# Designing a minibinder for a bacterial GNAT family acetyltransferase

The target is a bacterial GNAT family acetyltransferase.

Target sequence: MITIRTTRANDWPTIMAIQDECYQQLDPEPLEVMSNKADLAPDCCWVAEYQGKVLGYLLCHPWQAHQPPSLSVRMQTLAGNDEFYLHDLAVSKQARGKGVGQLLLETALTFASEEGYEHMGLVAVQDAARFWHKQGFVPAATPKPLNEYGEGAVYMRRPLPDPA

Starting binder: MDEIDEIQEKAAEVAERLAERKGLSEPFEIVLDDEMTLYAFKTEDGKWFAVFTEPDEEDEDEEFELEDFTEEEREELRRLLREYRRLRR

All structures and changes in binding described here are computed predictions, not measurements.

## Around the target's Arg130

What does Asp56Gln do in a binder loop? Predicted binding is about the same as for the template, the best design so far, which is kept. Asp56 only grazes the target's Arg130. Glutamine rests against it, but the binder's Glu54 loses its backbone hydrogen bond to that arginine, perhaps cancelling any gain.

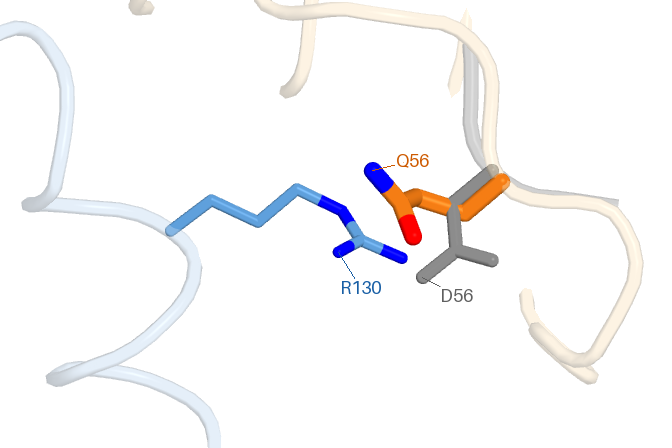
Asp56Gln beside the target's Arg130, with the old side chain gray, the new one orange and target residues blue. Throughout, dashed lines are the polar contacts of just the one model drawn; the description keeps to bonds found in a majority of the models.

How do Asp2Glu, Leu38Val and Tyr39Arg fare together? The candidate is predicted to bind more weakly and is dropped. Glu2 loses aspartate's hold on the target's Glu151 and Gly152, while position 38 makes no lasting contact either way. On strand 2, Arg39 keeps a hydrogen bond to the target's His133 but packs only against Arg130, where tyrosine also covered His133 and Lys134. Positive charge may suit this basic patch poorly, though no replacement is isolated.

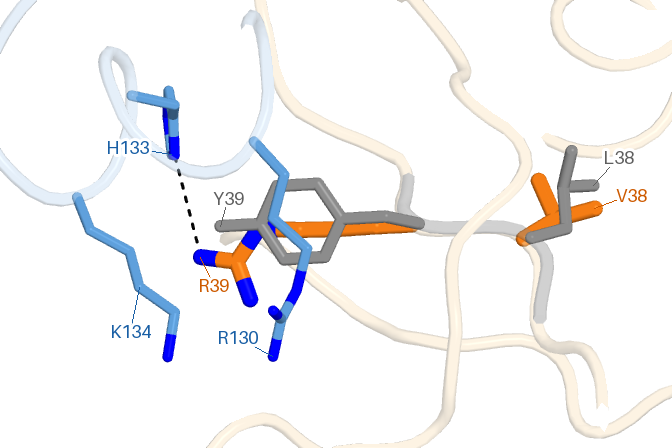
Tyr39Arg and Leu38Val, with the target's Arg130, His133 and Lys134.

## The first helix and an acidic loop

What happens with Gln8Arg in helix 1? This candidate is predicted to bind more tightly and becomes the template. Glutamine hydrogen-bonded to the target's Gln126, whereas arginine lies against Gly152 and hydrogen-bonds to its backbone. The longer side chain probably helps fasten the helix to that target loop.

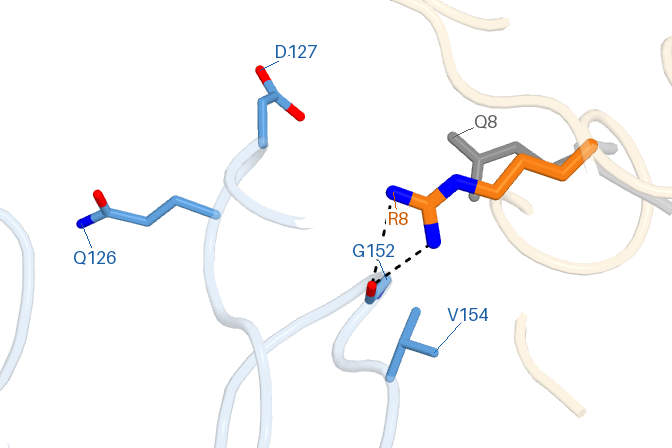
Gln8Arg, with the target's Gln126, Asp127, Gly152 and Val154.

Does Asp59Glu matter in the binder's acidic loop? Predicted binding hardly moves, so the template stays. Aspartate forms salt bridges with the target's Arg130 and Lys134, which the longer glutamate merely brushes. These particular bridges seem to contribute little.

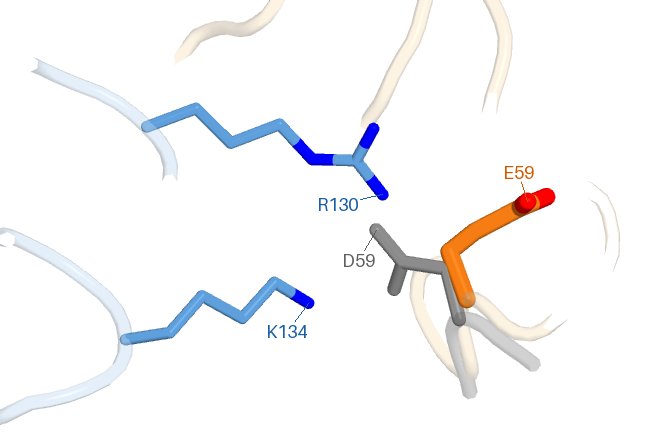
Asp59Glu, with the target's Arg130 and Lys134.

## The strands facing the target's His133 and Pro139

What follows from Phe41Tyr on strand 2? The candidate is predicted to bind much more weakly and is set aside. Both rings pack against the target's His133 and Pro139, and the binder's Glu44 even gains polar contacts, so the contacts do not explain the loss. One possibility is that the added hydroxyl is confined without a good partner.

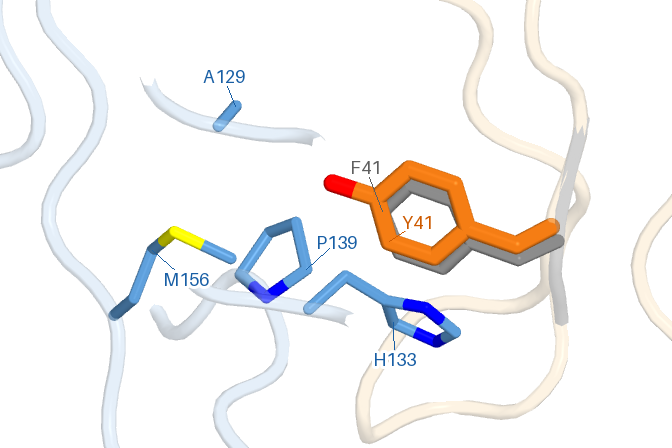
Phe41Tyr, with the target's Ala129, His133, Pro139 and Met156.

How does the combination of Ile4Ser, Thr43Ser and Thr53Glu perform? It is predicted to bind more tightly, and all three replacements enter the template. Ser4 keeps contact with the target's Glu151 but loses Gly152, and Ser43 still rests on Pro139. Glu53 packs against the target's Arg130 without threonine's hydrogen bond.

Meanwhile, the binder's Glu44 gains a backbone-to-backbone hydrogen bond with the target's Pro139, packing on Ala140 and a salt bridge with Arg157. These may help, but they did not rescue the previous candidate, and no single replacement can take the credit.

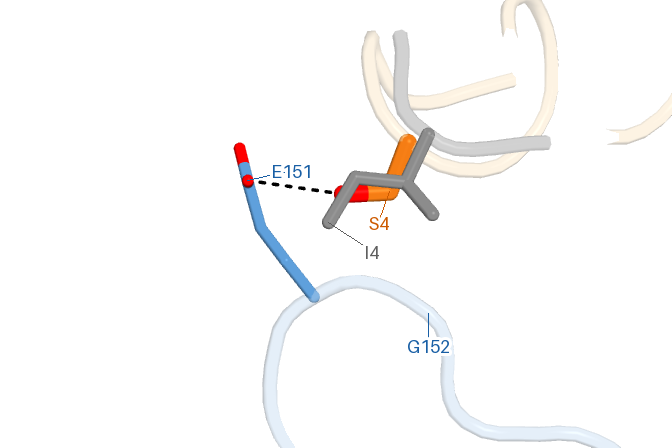
Ile4Ser, with the target's Glu151 and Gly152.

What does Phe41Tyr do on this template? Again the prediction is for far weaker binding, and phenylalanine stays. The original ring sits against the target's His133 and Pro139, but the tyrosine candidate cannot be placed reliably, so its contacts are unknown.

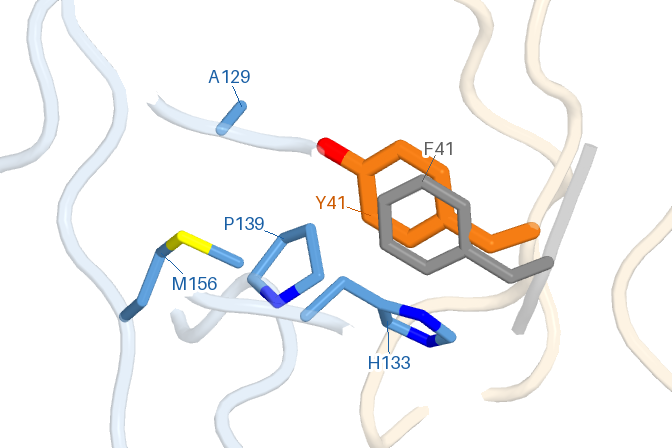
Phe41Tyr, with the target's Ala129, His133, Pro139 and Met156.

What about Tyr39Asp? The candidate is predicted to bind about as tightly as the template and is not adopted. Aspartate gives up tyrosine's contacts with the target's His133 and Lys134 but forms a salt bridge with Arg130. Charge pairing may offset the lost ring, or the ring may simply add little.

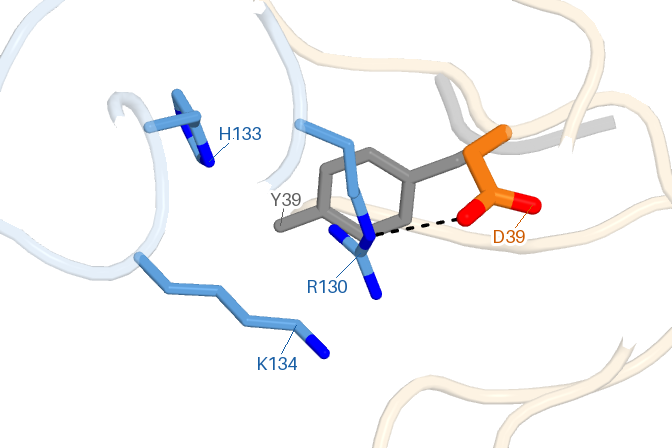
Tyr39Asp, with the target's Arg130, His133 and Lys134.

## The helices and the target's loops

What comes of pairing Ser4Leu with Glu53Val? The pair is predicted to bind more tightly and is carried forward. Leu4 covers the target's Glu151 and Gly152, where serine reached only Glu151. On strand 3, Val53 packs against the target's Arg130 as glutamate did, so this contact needs no negative charge. Added nonpolar packing is a plausible reason for the gain, though the two contributions cannot be separated.

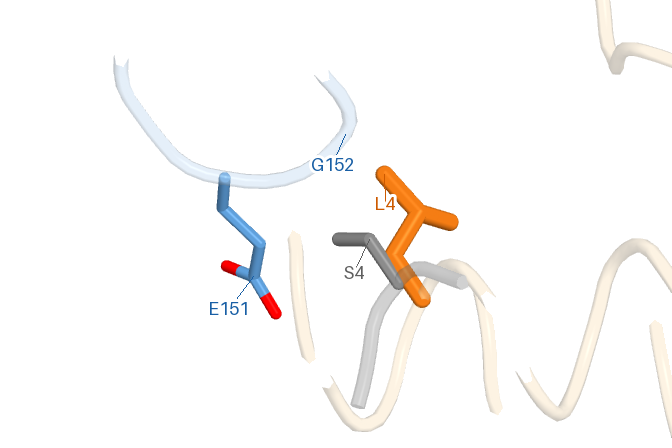
Ser4Leu, with the target's Glu151 and Gly152.

How do Asp5Val and Arg88Gly affect binding? No appreciable change is predicted, and neither is kept. Val5 loses aspartate's faint contact with the target's Gly152. Glycine removes the salt bridge from helix 2 to the target's Asp127, and the binder's Arg8 loses the bridge it makes to Asp127 in this template. Those pairings appear dispensable.

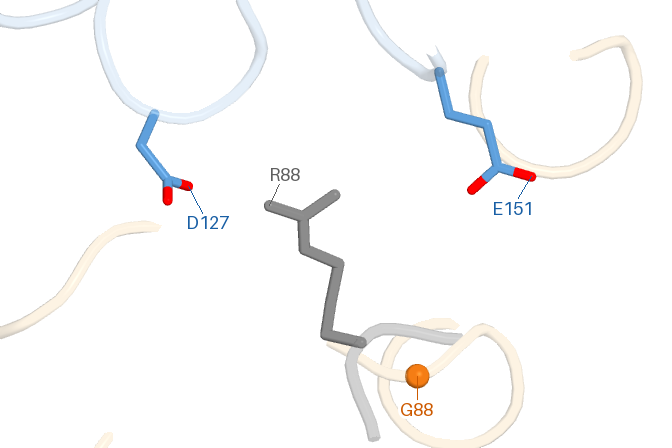
Arg88Gly, with the target's Asp127 and Glu151.

## The sheet and its neighbors

What is the effect of Tyr39Leu? This candidate is predicted to bind far more weakly, so tyrosine remains. Leucine packs against the target's Arg130 but loses His133 and Lys134, and the binder's Glu44 leaves the target's Val138. Aspartate gave up the same ring contacts at no evident cost, so their loss alone cannot explain this result.

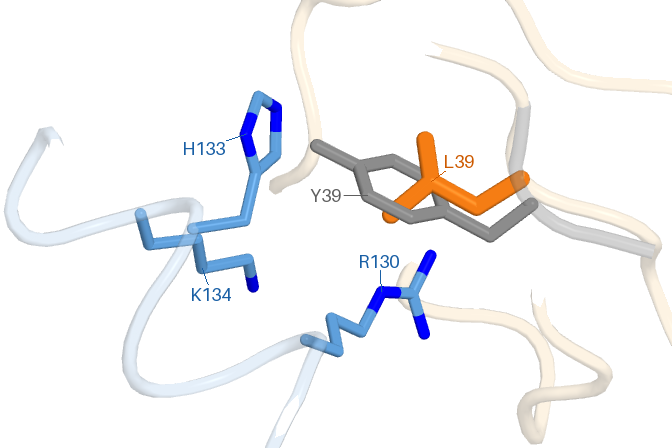
Tyr39Leu, with the target's Arg130, His133 and Lys134.

Where do Phe49Val and Val53His on strand 3 lead? The candidate is predicted to bind more weakly and is discarded. Phe49 spans the target's Pro139 and Val154, while valine reaches only Pro139. His53 adds a hydrogen bond to the target's Arg130, but the binder's Glu54 loses its own. Reduced hydrophobic coverage may be responsible, though either replacement could contribute.

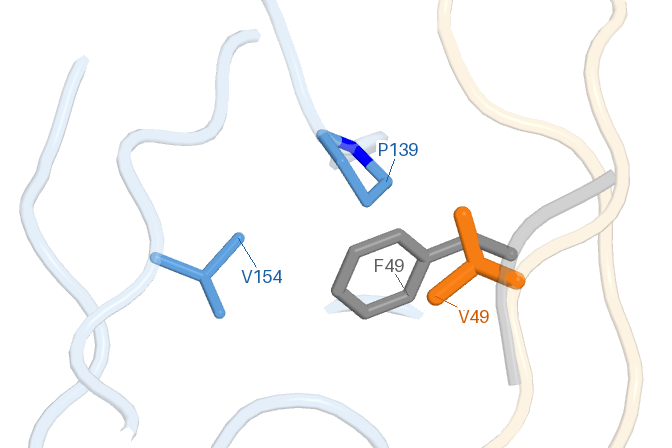
Phe49Val, with the target's Pro139 and Val154.

What do Glu54Ser and Arg88Pro change? Predicted binding stays level, and the template stands. Ser54 keeps the loop's hydrogen bond to the target's Arg130, which comes from the binder's backbone and needs no glutamate. Pro88 just skims the target's Glu151, and both salt bridges to Asp127 vanish, again without a clear penalty.

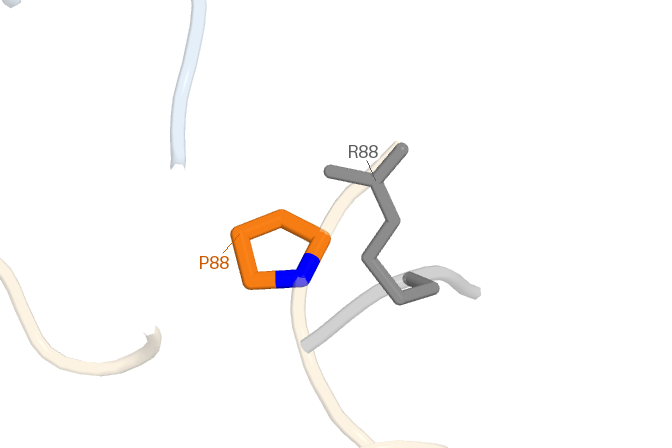
Arg88Pro, with the old binder overlaid on the new pose and no target residue near enough to draw.

How does Val51Tyr fare on strand 3? It is predicted to bind much more weakly and is not retained. Valine scarcely reaches the target's Ala129, whereas tyrosine presses against Ala129, Pro139 and Val154. However, the binder's Asp2 loses its contacts with the target's Glu151 and Gly152. The bulky ring may shift the binder enough to loosen that end of the interface.

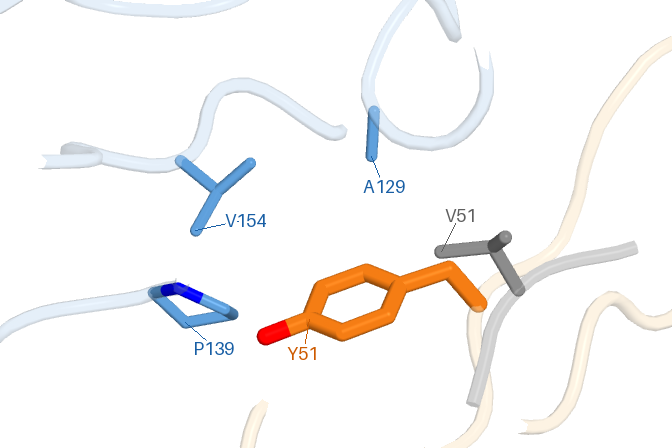
Val51Tyr, with the target's Ala129, Pro139 and Val154.

What results from Leu4Ile, Ser43Thr and Glu54Leu together? Far weaker binding is predicted, and all three are dropped. Ile4 still packs against the target's Glu151 and Gly152, and Leu54 keeps the backbone bond to Arg130. Thr43 makes only glancing contact with the target's Pro139, on which serine rested, and the binder's Asp2 again loses its hold. Small shifts may add up, but the cause cannot be assigned to one replacement.

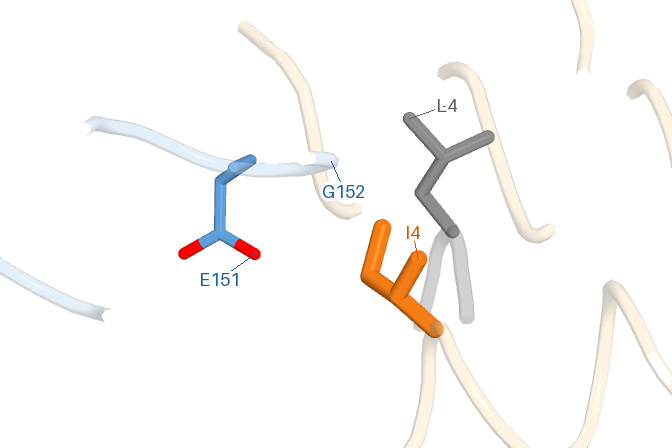
Leu4Ile, with the target's Glu151 and Gly152.

## Around the target's His133

What happens with Tyr39Ala? The candidate is predicted to bind about as well as the template, which is retained. Alanine keeps only the contact with the target's Arg130. The binder's Phe41 now reaches that arginine too, and Arg8 gains a hydrogen bond to the backbone of the target's Gln126. The tyrosine ring therefore looks optional, and leucine's penalty may reflect an awkward shape.

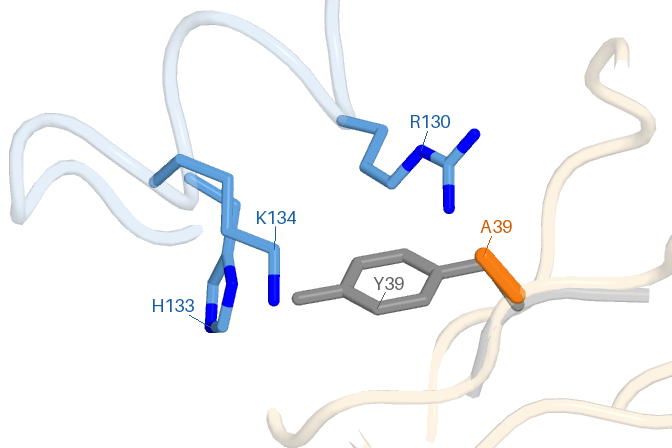
Tyr39Ala, with the target's Arg130, His133 and Lys134.

How do Phe41Tyr and Asp56Tyr behave as a pair? They are predicted to bind much more weakly and are left behind. Tyr41 still meets the target's His133 and Pro139, and Tyr56 packs on Arg130, which aspartate only grazed. The binder's Glu44 loses its backbone bond to the target's Pro139, and Phe49 loses the target's Val154. Tyr41 is the likelier cause, given its earlier results alone.

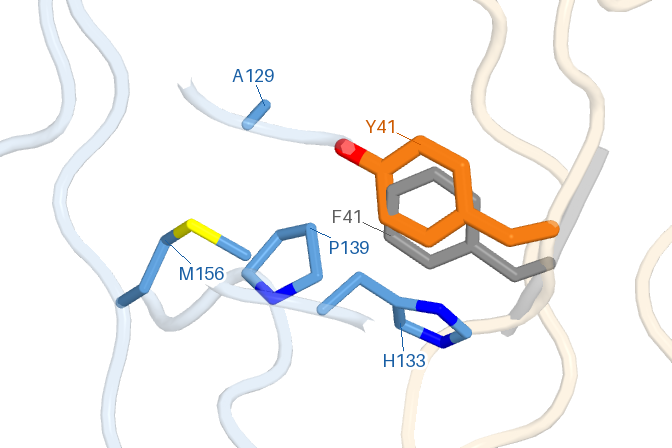
Phe41Tyr, with the target's Ala129, His133, Pro139 and Met156.

Does Pro27Asn make a difference in the loop before strand 1? Predicted binding is essentially unchanged, and proline stays. Both residues lie against the target's His133, suggesting that this contact does not depend on proline's ring.

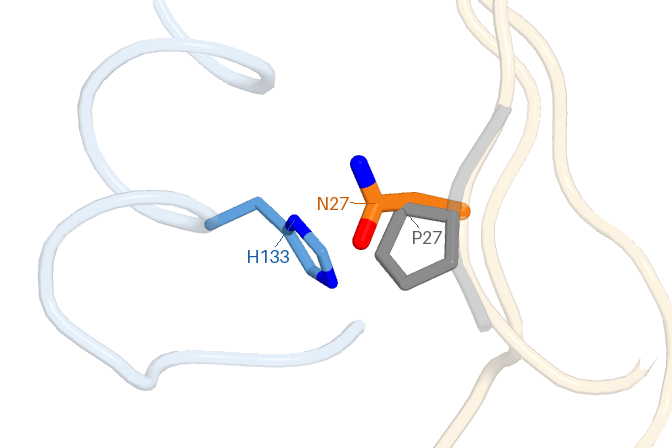
Pro27Asn beside the target's His133.

## The resulting interface

The best design carries Ile4Leu, Gln8Arg, Thr43Ser and Thr53Val. It is predicted to bind far more tightly than the starting binder, with a confidently modelled interface.

Final binder: MDELDEIREKAAEVAERLAERKGLSEPFEIVLDDEMTLYAFKSEDGKWFAVFVEPDEEDEDEEFELEDFTEEEREELRRLLREYRRLRR

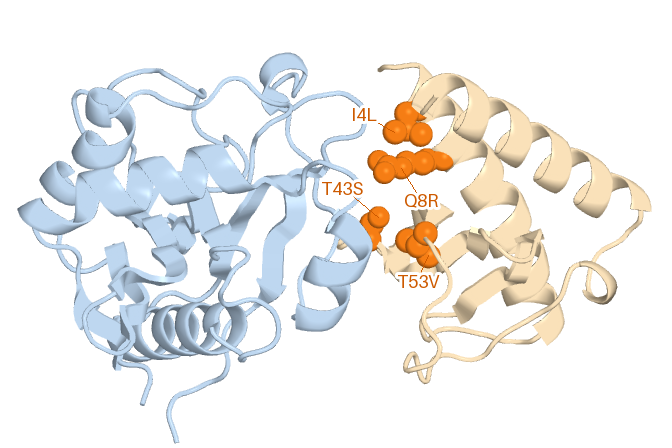
The final complex, with the target pale blue, the binder pale orange and side chains that differ from the start as orange spheres.

## What this target wants from a binder

The predictions favor nonpolar rings around the target's Pro139: binder Phe41, which also meets His133, and, less certainly, Phe49, which reaches Val154. Beside them they favor a compact Val51. Tyrosine at 41 or 51 is best avoided.

At the target's Glu151 and Gly152, they favor a long, hydrogen-bonding Arg8, the only gain traced to a single replacement. Leu4, Ser43 and Val53 are favored as parts of combinations. Asp2's contacts seem worth preserving, since every candidate seen to lose them is predicted to bind more weakly.

Near the target's Arg130, binder position 39 accepts tyrosine, aspartate or alanine, but leucine is disfavored and arginine is doubtful. Positions 27, 56, 59 and 88 show some freedom. Overall, the predictions favor a good fit around the target's Pro139 and Gly152 over simply adding bulk or salt bridges.